Designing a nanobody against the pyocin activator protein PrtN

A lone tryptophan, sharing a helix with a histidine and two acidic residues, marked one part of a surface on the pyocin activator protein PrtN from Pseudomonadota. The site also took in the protein's N-terminal tail and the hydrophobic helix after it. All structures and binding outcomes described here came from computation rather than measurement.

Target sequence: MKSTFMALMLEYETADIPLMACCDKYFGLSYAKAASKARHQDLPVPCFRGGSQKSEWLINAHDLAEWLDQLKEQARHDHKRLKSSAA

Starting nanobody: EVQLVESGGGLVQPGGSLTLSCAASGFSIINYEMAWYRQAPGKKRELVAGIDLGSDAIYMDSVKGRFTISRDNAKNSVYLQMNSLRAEDTAVYYCAAYLLPRGMGGEVIEYWGQGTLVTVSS

A model of the two together, with the target as the first chain:
């Protein structure tokens, strides 16, 4: 089983992934919408700002990996349920 | 005291092979995801290969088919077999270890080695 954390580290080359770089792919949101949700902690993954007073939103690669793994596990569960109900 | 110590670097001709080793002390690697990074002069450090707890590996595209990462938990060590070496593989290679917490919000613990130089030159 390949590590989701390592895959994200390979793709983004940082453990603190800019929300702008990943929000479309993982949340289906423009950055403006994703940043608004991040400000209210309404995204499924905690977001934070960098160490300066700059406004760039970041996601920890481990937190994103944990959420993605939860989604993958739920999808496997749903797949098994739906296939068994077809019998 | 936690340490990662890389070894096996050196001078090698293009097309040659090297095996890098990373020996861990002060902790057991069994619960750590392990990785090799490299940094050439004037370039940013890049992830070369990673290996999870179950020995599944990932590789950057330019090294796939040429490099193999492996782990030996009993020897508390990680290896990088590098074959078909090219001039662009010249870099300082670093071993890294990541302890990932269960669930979100925990702190990722990471350790780094001091690096071993690989030079690929005629």
């Amino acid at each position: 089983m390949k590590s989701t954390f390592m895959a994200l580290m390979l793709e983004y080359e940082t453990a603190d992934i800019p929300l702008m770089a990943c929000c479309d792919k993982y949340f289906g949101l423009s950055y403006a919408k994703a940043a608004s949700k991040a400000r209210h902690q309404d995204l499924p993954v905690p977001c934070f700002r960098g160490g300066s007073q700059k406004s760039e939103w970041l996601i920890n690669a481990h937190d994103l990996a944990e959420w993605l793994d939860q989604l993958k596990e739920q999808a496997r569960h749903d797949h098994k349920r739906l296939k068994s109900s077809a019998a | 005291e936690v340490q990662l110590v890389e070894s096996g670097g050196g001078l090698v001709q293009p097309g040659g092979s090297l095996t890098l080793s990373c020996a861990a002390s002060g902790f057991s690697i069994i619960n750590y995801e392990m990785a090799w990074y490299r940094q050439a002069p004037g370039k940013k450090r890049e992830l070369v290969a990673g290996i999870d707890l179950g020995s599944d590996a990932i590789y950057m595209d330019s090294v796939k088919g040429r490099f193999t990462i492996s782990r030996d938990n009993a020897k508390n060590s990680v290896y990088l077999q590098m074959n078909s070496l090219r001039a662009e593989d010249t870099a300082v290679y670093y071993c890294a270890a990541y302890l990932l917490p269960r669930g979100m919000g925990g702190e990722v613990i990471e350790y780094w080695g001091q690096g071993t130089l690989v030079t690929v030159s005629s």

Residues were numbered sequentially along each chain, without an antibody scheme. The binder's Ala35, Leu47, Ile58 and Tyr98 covered a hydrophobic patch formed by target Phe5, Met6, Met9 and Leu10. Its CDR2 loop met the N-terminal tail, while CDR3 reached target His62, Asp63, Glu66 and Trp67. This nanobody served as the initial working design, the one against which a candidate was judged.

The first candidate carried V108Q, replacing a CDR3 valine that rested against target His62. The substitution was computed to be highly unfavorable. No reliable binding pose emerged, perhaps because a longer, polar side chain fitted poorly against the histidine ring.

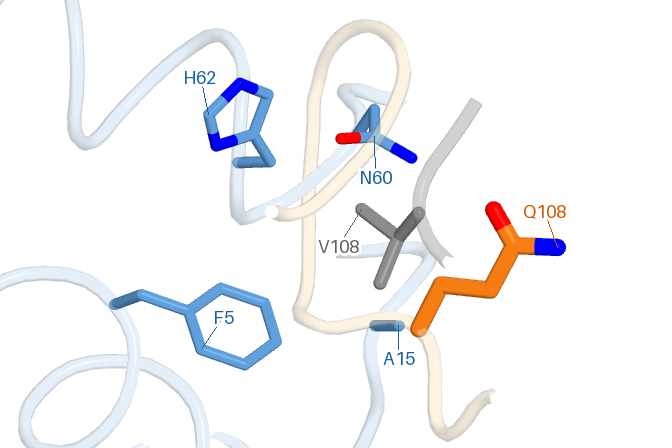
V108Q overlaid on the earlier pose near target Phe5 and His62, with the old side chain gray, the new one orange and target residues blue. Each close-up shows one of several predicted models, with close polar atoms joined by dashes; the text follows the consensus of the predictions, so the two can differ.

Y59F/P101M changed a CDR2 tyrosine that grazed target Leu10 and a CDR3 proline that met target His62 through packing and a backbone hydrogen bond. The modelled interaction got stronger, and this became the working design. Phe59 still grazed the leucine, and Met101 kept the hydrogen bond but not the packing. Elsewhere, binder Asp52 gained a hydrogen bond to the backbone of target Ser3, binder Met104 reached target Pro46, and binder Gly103 lost its bond to the histidine. Removing the rigid proline may have let CDR3 resettle, but neither substitution was tested alone.

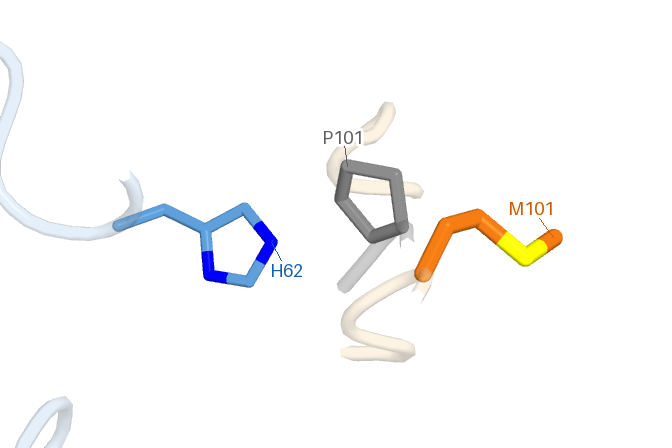
P101M beside target His62.

M104I altered the CDR3 methionine lying against target Pro46, Asp63 and Trp67. It was computed to be favorable and joined Y59F/P101M in the working design. Isoleucine touched the same residues, so the contacts alone did not explain the gain. A branched, less flexible side chain may have sacrificed less freedom in settling against the proline and tryptophan rings.

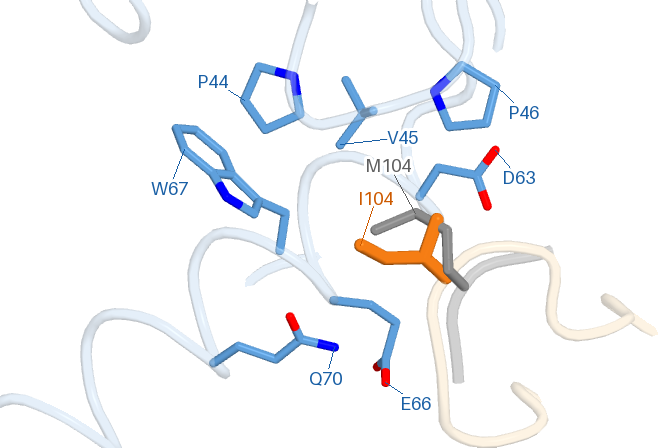
M104I among target Pro46, Asp63 and Trp67.

G103A added a methyl group to the neighboring glycine, whose backbone hydrogen-bonded to target Glu66. The modelled interaction became much weaker, and the binder could not be placed with confidence. Glycine allows backbone angles that strain other residues, and the loop may have needed that freedom.

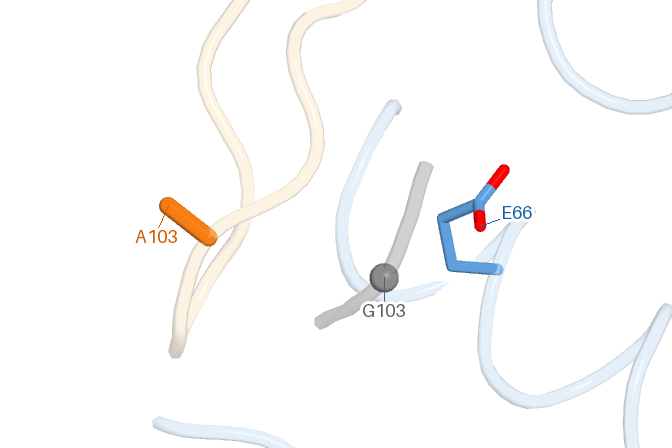
G103A overlaid on the earlier pose beside target Glu66.

In E33Y/I58V, the CDR1 glutamate had hydrogen-bonded to target Ser3, and the CDR2 isoleucine had covered target Met6 and Leu10. Computation rated the pair strongly unfavorable and gave no dependable pose. A bulky ring might have disrupted the polar contact, or the shorter valine might have left the hydrophobic patch less well covered.

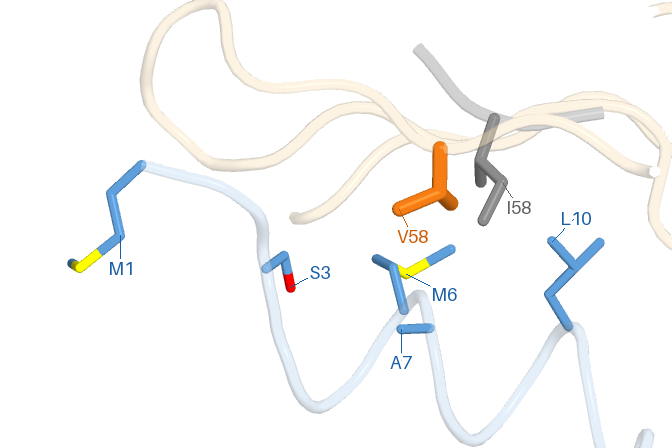
I58V near target Met6 and Leu10.

L100F put an aromatic ring in place of the CDR3 leucine touching target Phe5 and His62. This greatly weakened the modelled interaction and left the pose uncertain. Although both neighbors were aromatic, the space beside them probably suited leucine better than a larger, flat ring.

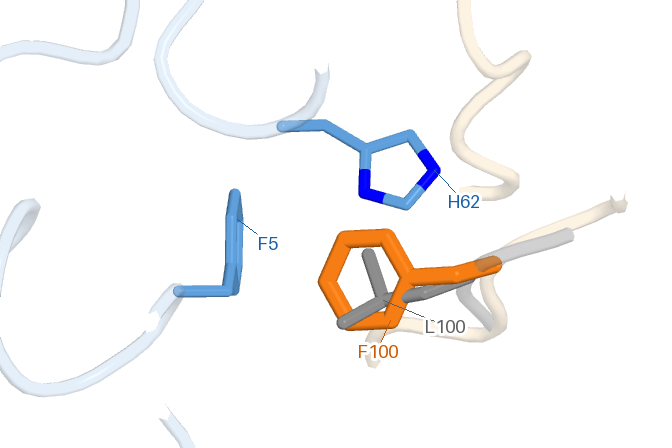
L100F overlaid on the earlier pose with target Phe5 and His62.

D52Q replaced the CDR2 aspartate that, in the working design, hydrogen-bonded to the backbone of target Lys2 and Ser3. The substitution was computed to be very unfavorable. Glutamine bonded to the backbone of target Met1 and Ser3 and leaned on Lys2, so a simple loss of contact was not the explanation. Aspartate's short reach or negative charge may have suited the tail better.

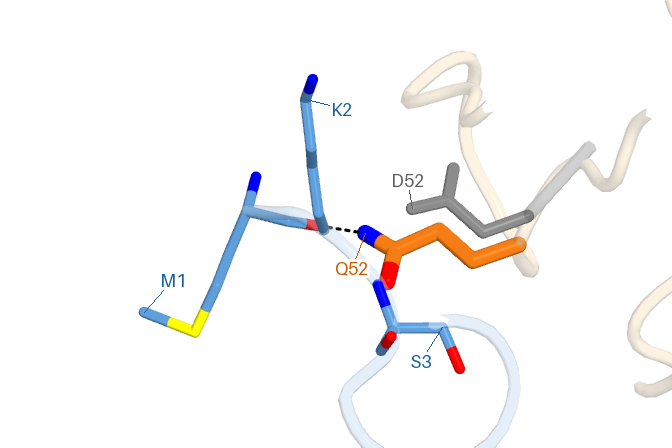
D52Q beside target Met1, Lys2 and Ser3.

D52I/D56W changed that same aspartate and another in CDR2 that lay against target Met1. The modelled interaction got far weaker, with no convincing pose. Isoleucine's side chain could not hydrogen-bond to the tail, and tryptophan might have crowded it, but the two effects were not separable.

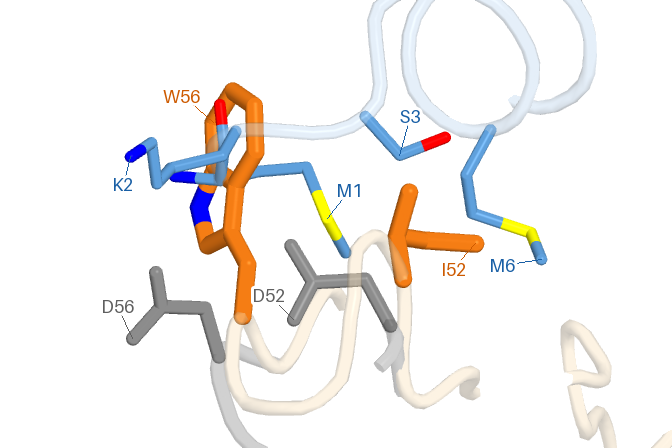
D52I/D56W overlaid on the earlier pose near target Met1, Lys2 and Ser3.

I51L/I104F involved a CDR2 isoleucine with no persistent target contact and the CDR3 isoleucine seated on target Pro46, Asp63 and Trp67. Together the substitutions were computed to be markedly unfavorable. Leu51 only brushed target Met1. Phe104 touched target Val45, Pro46 and Asp63 but missed Trp67, and binder Leu100 lost contact with target His62. The ring may have displaced CDR3, though Leu51 could also have contributed.

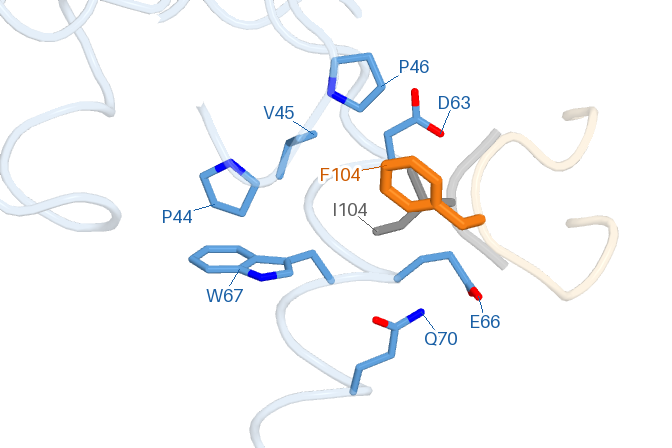
I104F among target Val45, Pro46, Asp63 and Trp67.

I104P exchanged the isoleucine against target Trp67 for proline. A much weaker modelled interaction followed, without a trustworthy pose. Proline's ring restricts the backbone and offers little reach, either of which could have spoiled the fit.

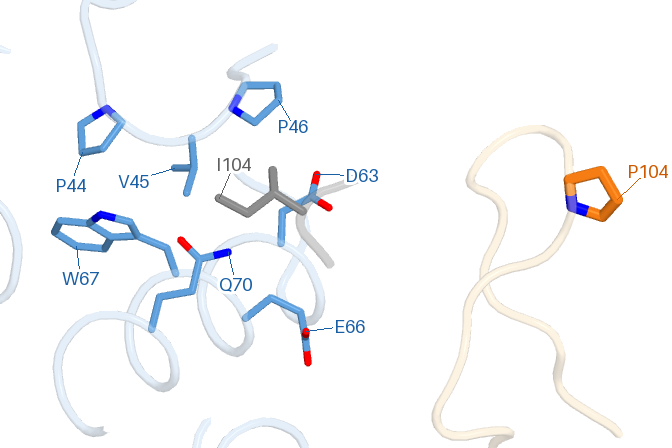
I104P overlaid on the earlier pose near target Pro46, Asp63 and Trp67.

D52E/G103H lengthened the aspartate holding the target's tail and gave a side chain to the glycine bonded to target Glu66. The candidate was computed to be highly unfavorable, and its placement was unresolved. Keeping the negative charge was not enough in this pairing, although histidine alone might have distorted CDR3.

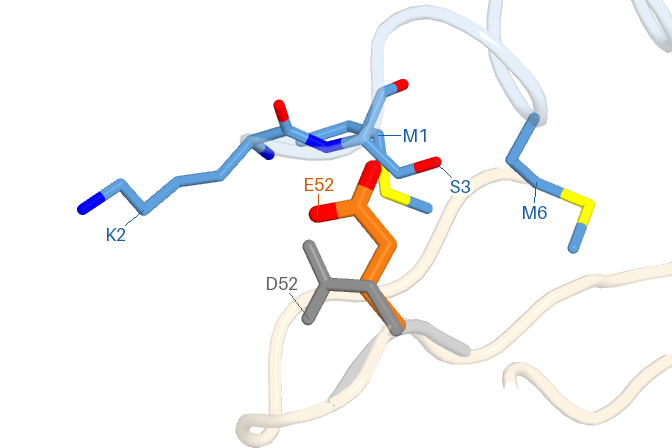
D52E overlaid on the earlier pose near target Lys2 and Ser3.

G103S placed a small polar residue at the glycine facing target Glu66. The modelled interaction weakened sharply, and no pose was well supported. Serine's hydroxyl offered no apparent advantage over alanine, suggesting that even a small side chain was an obstacle here.

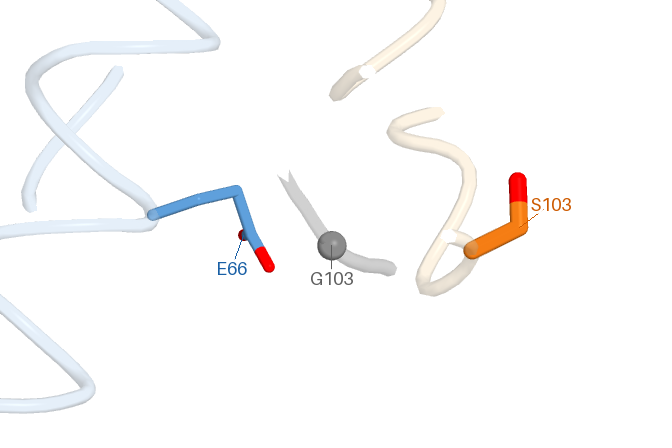
G103S overlaid on the earlier pose beside target Glu66.

F59Y/G103S combined that serine with a return to tyrosine at the binder position skimming target Leu10. This too was computed to be strongly unfavorable, with no reliable pose. Serine had produced such a result by itself, so little could be learned about the tyrosine.

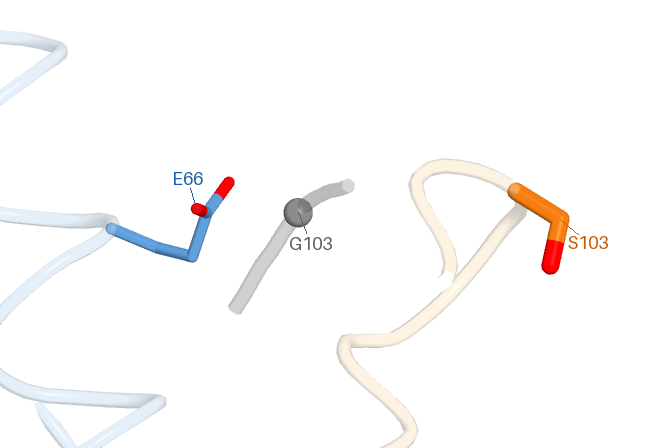
G103S from the paired substitutions, overlaid on the earlier pose beside target Glu66.

I104G removed the side chain resting on target Pro46, Asp63 and Trp67. The modelled interaction became far weaker. Gly104 made no lasting contact, and the backbone hydrogen bond to target Asp63 passed from binder Gly105 to Gly106. The loop appeared to have slipped without its hydrophobic anchor.

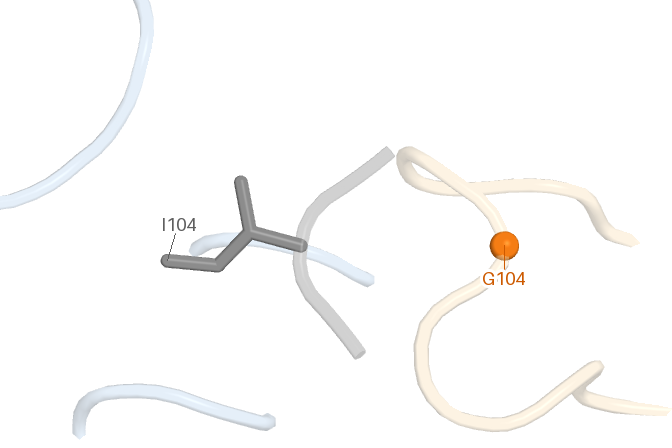
I104G with the earlier binder overlaid on the new pose and no target residue near enough to draw.

G103S/I104P changed both the glycine bonded to target Glu66 and the isoleucine against target Trp67. Computation found the combination very unfavorable and could not settle on a pose. Neither substitution seemed to offset the difficulty the other had caused alone.

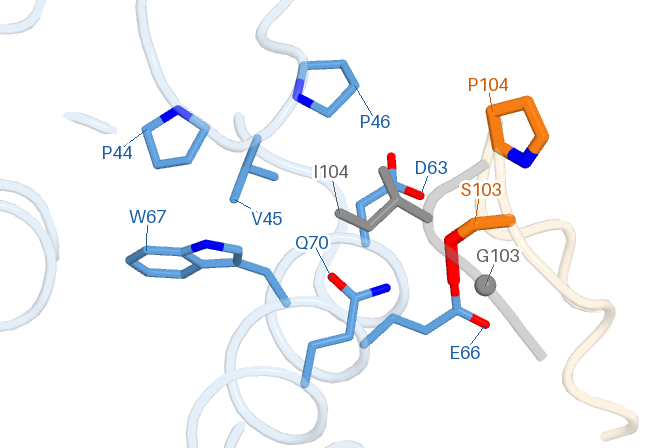
G103S/I104P near target Pro46, Asp63, Glu66 and Trp67.

I104Y introduced a hydroxyl-bearing ring where isoleucine met target Pro46, Asp63 and Trp67. The modelled interaction was greatly weakened. Despite its size, tyrosine held no consistent contact with the target, suggesting that this surface preferred an aliphatic chain to a broad ring.

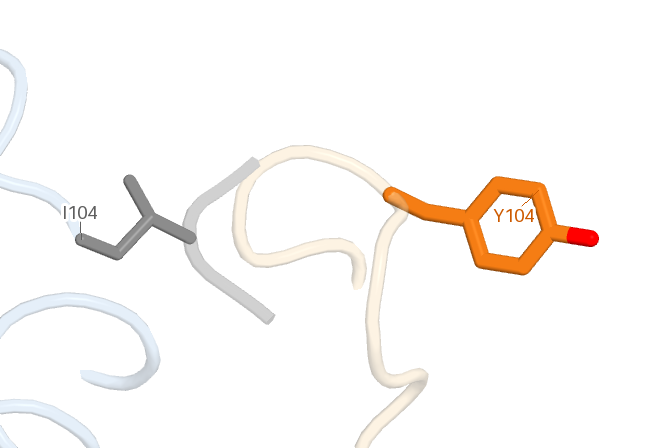
I104Y with the earlier binder overlaid on the new pose and no target residue within drawing range.

D56E/G103H extended the CDR2 aspartate touching target Met1 and replaced the glycine bonded to target Glu66. The pair was computed to be highly unfavorable and yielded no credible pose. The alanine and serine results made loss of the glycine a likely cause, leaving the effect of Glu56 unknown.

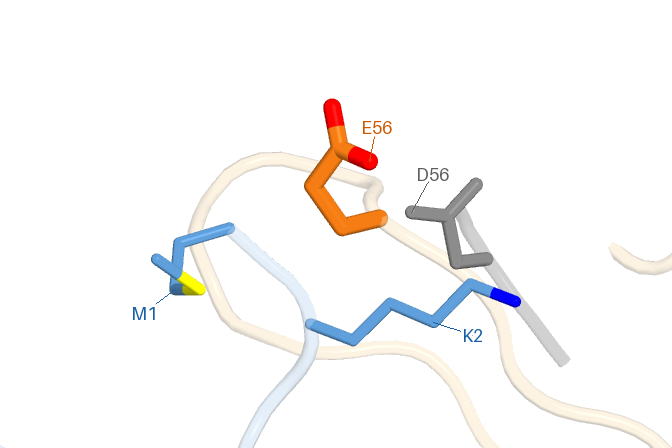
D56E beside target Met1 and Lys2.

The best design overall was Y59F/P101M/M104I. Its predicted interaction was stronger than that of the starting nanobody, and its interface was modelled with moderate confidence.

Final nanobody: EVQLVESGGGLVQPGGSLTLSCAASGFSIINYEMAWYRQAPGKKRELVAGIDLGSDAIFMDSVKGRFTISRDNAKNSVYLQMNSLRAEDTAVYYCAAYLLMRGIGGEVIEYWGQGTLVTVSS

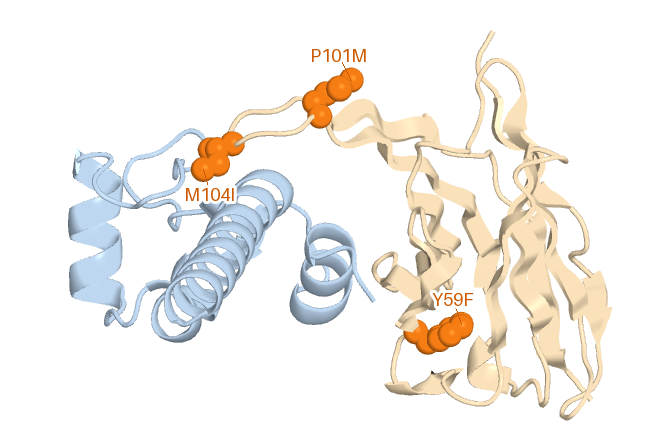
The final complex, with the target pale blue, the binder pale orange and the side chains changed by Y59F/P101M/M104I as orange spheres.

The predictions favored a binder whose CDR3 set an aliphatic side chain at position 104 against target Pro46, Asp63 and Trp67, with isoleucine preferred to methionine. Around it, the backbones of binder Met101, Gly103 and Gly105 bonded to target His62, Glu66 and Asp63, respectively, while nonpolar Leu100 and Val108 of the binder lay against the histidine. At the target's tail, the favored design used a short, acidic Asp52 alongside Glu33, and it kept Ala35, Leu47, Ile58 and Tyr98 over the hydrophobic helix.

The predictions disfavored adding a side chain at binder position 103, placing glycine, proline or tyrosine at 104, enlarging position 100 to phenylalanine, and putting glutamine at 52 or 108. Evidence against phenylalanine at 104, and about positions 33, 51, 56 and 58, was less certain because it came only from paired substitutions.